The target is a TrkA C-terminal domain-containing protein from Acidaminococcus.

Target sequence: MESNVETLYRLMNGRVEALEFLLDKKSPLIGPKLAEMKIKKNVLIAGIVREGKLIIPGGQDAFQVGDTVIVVTTHRGFHDMENILE

Starting binder sequence: MSDEELTEEELELVMLFIKRIVYAYYLISTLNGQKVTARKLIRFLEKYFKKAEKYFEEEEPSEEKVEKLIEEVLKDIAEKFGGKDEVEKLFKKQ

Predicted structure:
Amino acid sequence: MESNVETLYRLMNGRVEALEFLLDKKSPLIGPKLAEMKIKKNVLIAGIVREGKLIIPGGQDAFQVGDTVIVVTTHRGFHDMENILE
Amino acid sequence: MSDEELTEEELELVMLFIKRIVYAYYLISTLNGQKVTARKLIRFLEKYFKKAEKYFEEEEPSEEKVEKLIEEVLKDIAEKFGGKDEVEKLFKKQ
């Protein structure tokens, strides 16, 4: 029941959500380059906050333990960062 | 609102706006040496998205209108945080 996901802001009358994911432990998402991931349609990896700095995600970036990831999506019910994958 | 899903085109424009505002925040935080948290980023995004939300709800959005709105937001950001020339040049050049 602990959750590493939090809805931070709803936009467009709730049709779009900005979600915060905290990657506080190992995950299959940590390591692969973003360009190698099969991410669901209508999902934007908007930013990565790492050690107090904002990273604009590109294809050569990869997630690390300790990252906070900002995701913008029309999907509802995401409870786990892995939900972004197809 | 219970009725309309965003069209693919509308969603692309919303995400374009968000990407531009996040990038502006990246520039400001980098130039000012300021620490970032997810909550600070979201508050910044919320502030500027609220100004734009009317366009996405009441008007037929277009890439041209969204770019104009982004330019207005960038001007406001530059006036409040400095770095006007750098922010505008980077945004327009990509």

All structures, and the effects of every edit, are computed predictions rather than measurements.

## Step 1

Problem: Are the binder loop edits E5D, L6F and V36T predicted to weaken binding?

Solution: Yes, so the starting design remains the running best. D5 and F6 keep their predecessors' contacts. V36 lies against target V49, K53 and L54 and makes a backbone hydrogen bond with G52, whereas the more polar T36 retains only L54. This loosened loop may explain the decline.

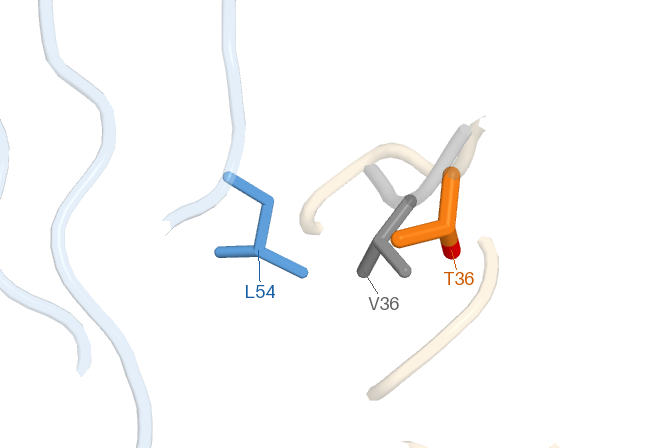
V36T beside target L54, with the old side chain gray, the new one orange and target residues blue. Throughout, dashed lines are the polar contacts of just the one model drawn; the text follows the consensus of the predictions, so the two can differ.

## Step 2

Problem: Are L11M, E53G and F56L likely to harm binding?

Solution: Yes, they are predicted to be harmful and are discarded. In helix 1, M11 still meets target N42 and T74. In helix 2, G53 gives up a hydrogen bond to the backbone of target M12, and L56 loses touch with that residue. Reduced cover of M12 is a plausible cause.

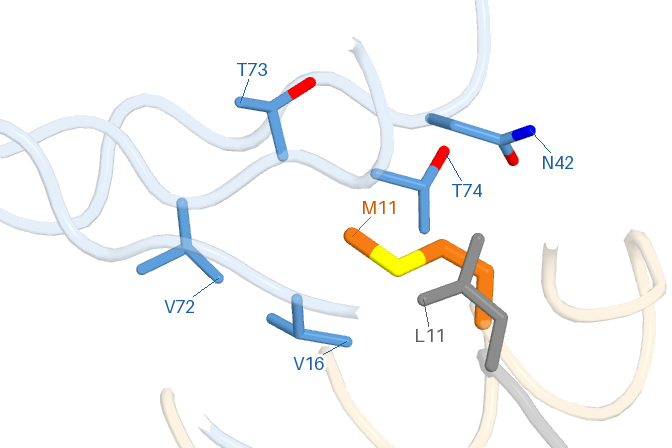
L11M near target N42, V72 and T74.

## Step 3

Problem: Do M15S, Y26W and F56N leave predicted binding intact?

Solution: No, they impair it severely and are dropped. In helix 1, M15 spans target N42, L44 and V72, but the short, polar serine only grazes L44. W26 keeps target L54 and I56, while N56 leaves target M12. Losing hydrophobic contact in two places probably matters.

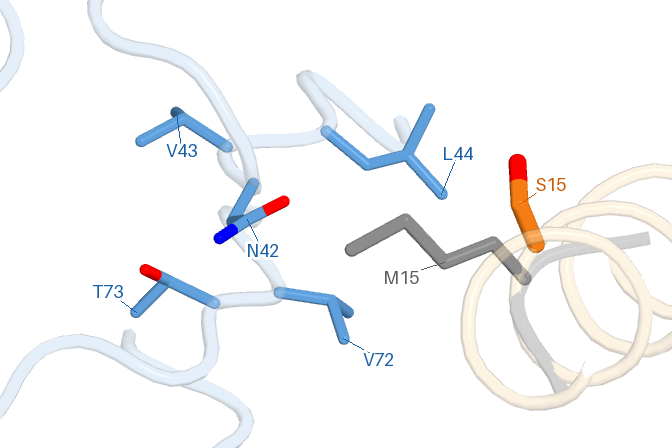
M15S near target N42, L44 and V72.

## Step 4

Problem: Do Y26F, V36Q and F56L leave predicted binding unchanged?

Solution: No, it falls sharply, and the running best stands. F26 and L56 preserve their contacts. Like threonine earlier, Q36 keeps target L54 but loses V49, K53 and the backbone bond to G52. The repeat suggests that this loop position needs a compact nonpolar side chain.

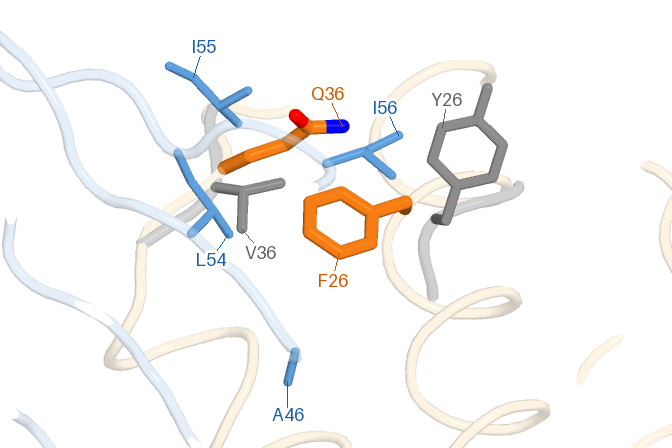
Y26F and V36Q with target A46, L54 and I56.

## Step 5

Problem: Do E12A, Y23K and D85E make the design a weaker binder in the model?

Solution: No, predicted binding is about the same, and the edits are not kept. Binder positions 12 and 85 have no lasting target contact. In helix 1, Y23 rests on target I56, which K23 only brushes, so that ring seems dispensable.

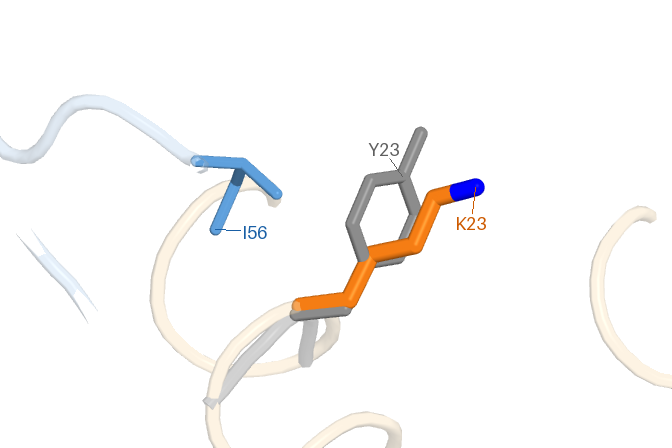
Y23K beside target I56.

## Step 6

Problem: Are M1N, I42L and A52L likely to be harmful to binding?

Solution: No, they are predicted to help, and this becomes the running best. In helix 2, I42 touches target L8, whereas L42 reaches T7, Y9 and I70. Leucine's different branching may suit these strands, though no edit is tested alone. Terminal N1 merely grazes target R15, and L52 makes no steady contact. Binder R39 loses its salt bridge to target E6.

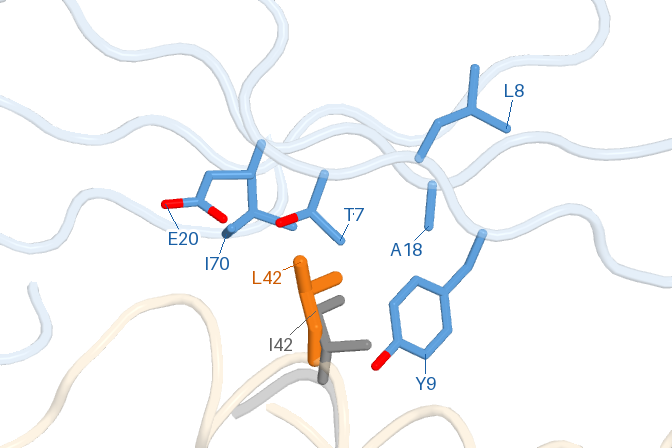
I42L among target T7, L8, Y9 and I70.

## Step 7

Problem: Do Y26K, R43K and D85E leave modelled binding intact?

Solution: Yes, essentially untouched, and the running best stays. Lysine's long carbon chain takes over from Y26 against target L54 and I56, and K26 adds a hydrogen bond to the L54 backbone. Binder position 43 skims target Y9 either way, and 85 remains out of contact.

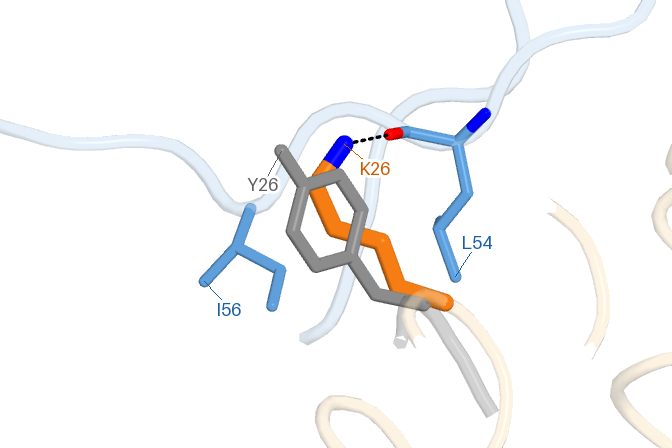
Y26K against target L54 and I56.

## Step 8

Problem: Do the helix 2 edits R39F, E53G and E57R leave predicted binding unchanged?

Solution: No, it goes down, so they are discarded. Binder positions 39 and 57 make only glancing contacts before and after. G53 loses both the hydrogen bond and close packing with target M12. Glycine also tends to destabilize helices, so it is the leading suspect.

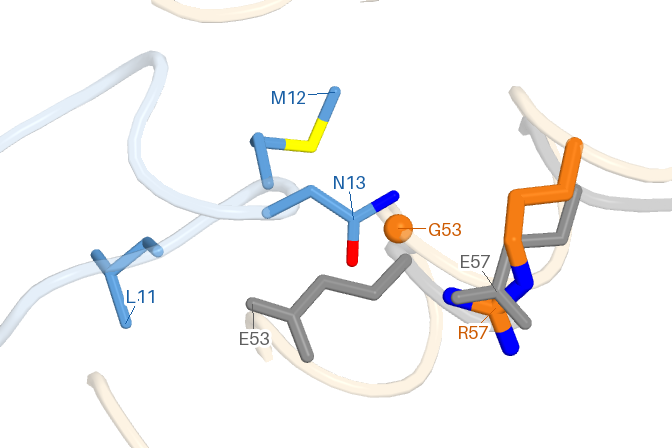
E53G and E57R near target M12 and N13.

## Step 9

Problem: Are E5Q, L11R and E53D expected to weaken binding?

Solution: No, the prediction hardly moves, and they are not adopted. R11 keeps target N42 and T74 and hydrogen-bonds to N42, so this polar edge accepts a charge. Q5 loses only a faint contact with target R15. D53 stays against target M12 without the hydrogen bond, suggesting that the bond is optional.

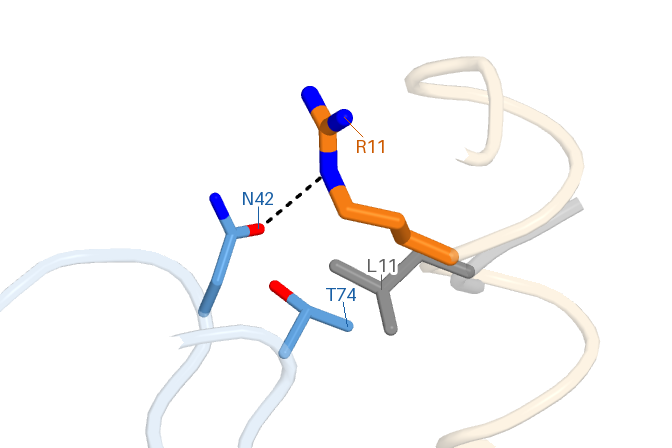
L11R with target N42 and T74.

## Step 10

Problem: Are S2W, L42I and E46I likely to harm binding?

Solution: No, they are likely neutral, and the running best holds. W2 only skims target N13, and I46 replaces glutamate against target Y9 from helix 2. I42 loses target T7 but retains Y9 and I70, which cautions against crediting leucine alone for step 6.

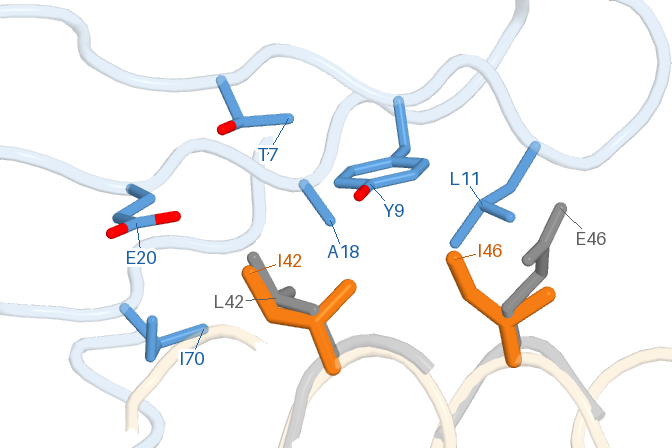
L42I and E46I near target T7, Y9 and I70.

## Step 11

Problem: Do L6Y, L11H and F49M leave predicted binding intact?

Solution: Yes, it is about level, and none is carried forward. Y6 adds target M12 to its R15 contact, while H11 keeps N42 but loses T74. In helix 2, M49 covers target L11 and M12 as phenylalanine does, so a flexible hydrophobic chain apparently suffices.

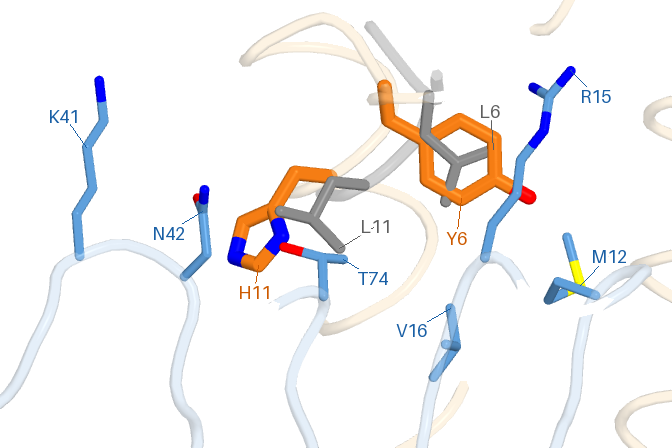
L6Y and L11H near target M12, R15, N42 and T74.

## Step 12

Problem: Do I18T, Y23E and E58K leave computed binding unchanged?

Solution: Yes, roughly, and the running best stays. In helix 1, T18 keeps isoleucine's contacts with target L44 and V72, perhaps through its similar branching. E23 still lies against target I56, and binder position 58 has no stable contact.

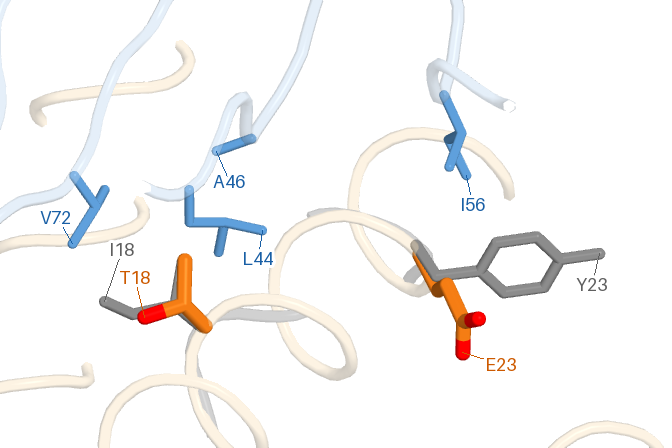
I18T and Y23E with target L44, I56 and V72.

## Step 13

Problem: Do E4K, A38L and E46N make the design a weaker binder in the model?

Solution: Yes, far weaker, so they are dropped. Loop residue K4 keeps its backbone bond to target R15. In helix 2, L38 retains target E20 but trades T68 for I70, and N46 moves from target Y9 to L11. The binder shifts, and its V36 loses target V49. Extra bulk at 38 and asparagine's poor helix propensity could both contribute.

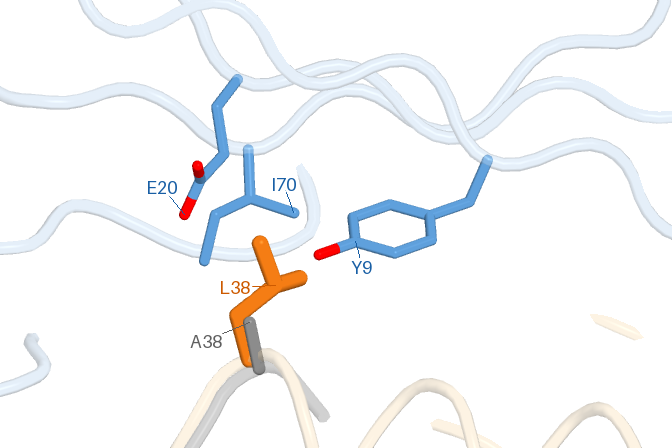
A38L near target Y9, E20 and I70.

## Step 14

Problem: Are Y25Q, E46N and E53P likely to be harmful to binding?

Solution: Yes, the predicted harm is large, and they are discarded. Q25 in helix 1 settles against target L54, and N46 touches target Y9 and L11. P53 still meets target M12, without the hydrogen bond. These contacts explain little, but proline and asparagine may strain helix 2.

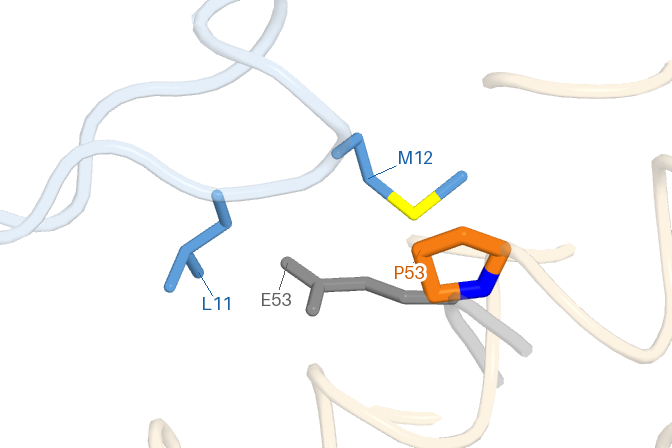
E53P beside target L11 and M12.

## Step 15

Problem: Do L11V, A38M and L42V leave predicted binding intact?

Solution: No, they impair it, and the running best stands. V11 keeps target N42 and T74. M38 spreads across target Y9, A18, L19, E20 and I70, while the shorter V42 retains only Y9. Methionine may be intruding where binder L42 fits better.

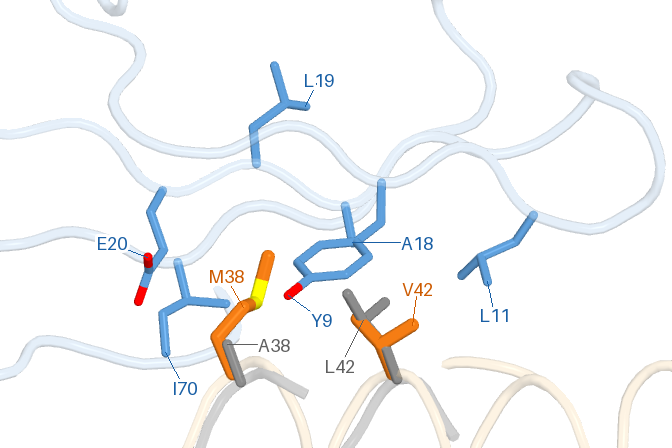
A38M and L42V near target Y9, A18, E20 and I70.

## Step 16

Problem: Do L11I, A38G and E46A leave predicted binding unchanged?

Solution: No, it goes up, and this becomes the running best. I11 keeps target N42 and T74, and helix-friendly A46 keeps target Y9. G38 only brushes target E20 and T68, where alanine packs, but binder L41 gains target I70 and binder L42 gains A18. Less bulk may let helix 2 sit closer, though the three edits cannot be separated.

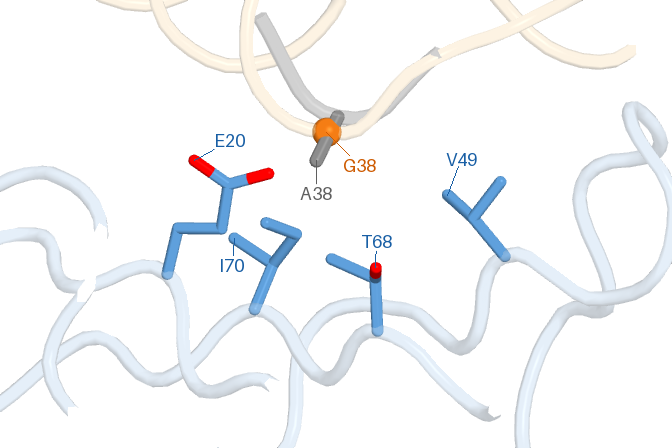
A38G near target E20, V49, T68 and I70.

## Step 17

Problem: Are L13F, Y26K and A78G predicted to weaken binding?

Solution: No, predicted binding is about the same, and they are not kept. Binder positions 13 and 78 make no lasting target contact. K26 again lies along target L54 and I56 and bonds to the L54 backbone, with no evident net benefit.

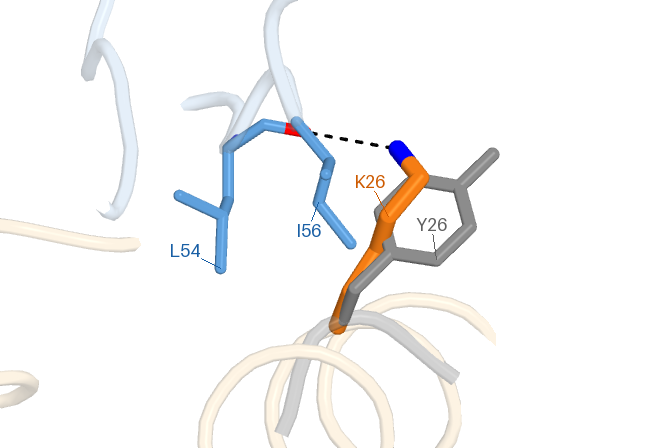
Y26K beside target L54 and I56.

## What the predictions favor

The best design overall comes from step 16. It carries M1N, L11I, A38G, I42L, E46A and A52L and is predicted to bind better than the start.

Final binder sequence: NSDEELTEEEIELVMLFIKRIVYAYYLISTLNGQKVTGRKLLRFLAKYFKKLEKYFEEEEPSEEKVEKLIEEVLKDIAEKFGGKDEVEKLFKKQ

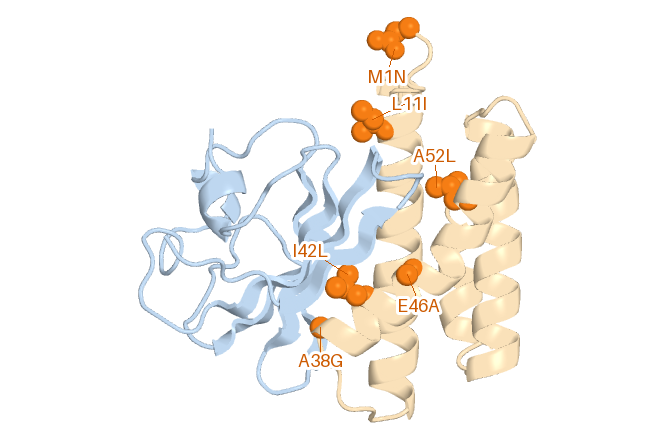
The final complex, with the target pale blue, the binder pale orange and side chains that differ from the start as orange spheres.

The predictions favor mostly nonpolar contacts from two helices and their connecting loop. In helix 1, a long hydrophobic residue at 15 joins I18 over target L44 and V72. Position 26 covers target L54 and I56 with either tyrosine or lysine, and positions 11 and 23 tolerate polar or charged side chains. Loop position 36 favors valine, which meets target V49 and L54 while its backbone bonds to G52.

Helix 2 favors glycine or alanine at 38, leucine or isoleucine at 42 against target Y9 and I70, and alanine, isoleucine or glutamate at 46. Hydrophobic residues at binder 49 and 56, with an acidic side chain at 53, cover target M12.

Since edits come in groups, the warnings are inferences. The predictions argue against serine at 15, polar residues at 36, bulk at 38, valine at 42, asparagine at 46, glycine or proline at 53, and replacing F56 with something smaller.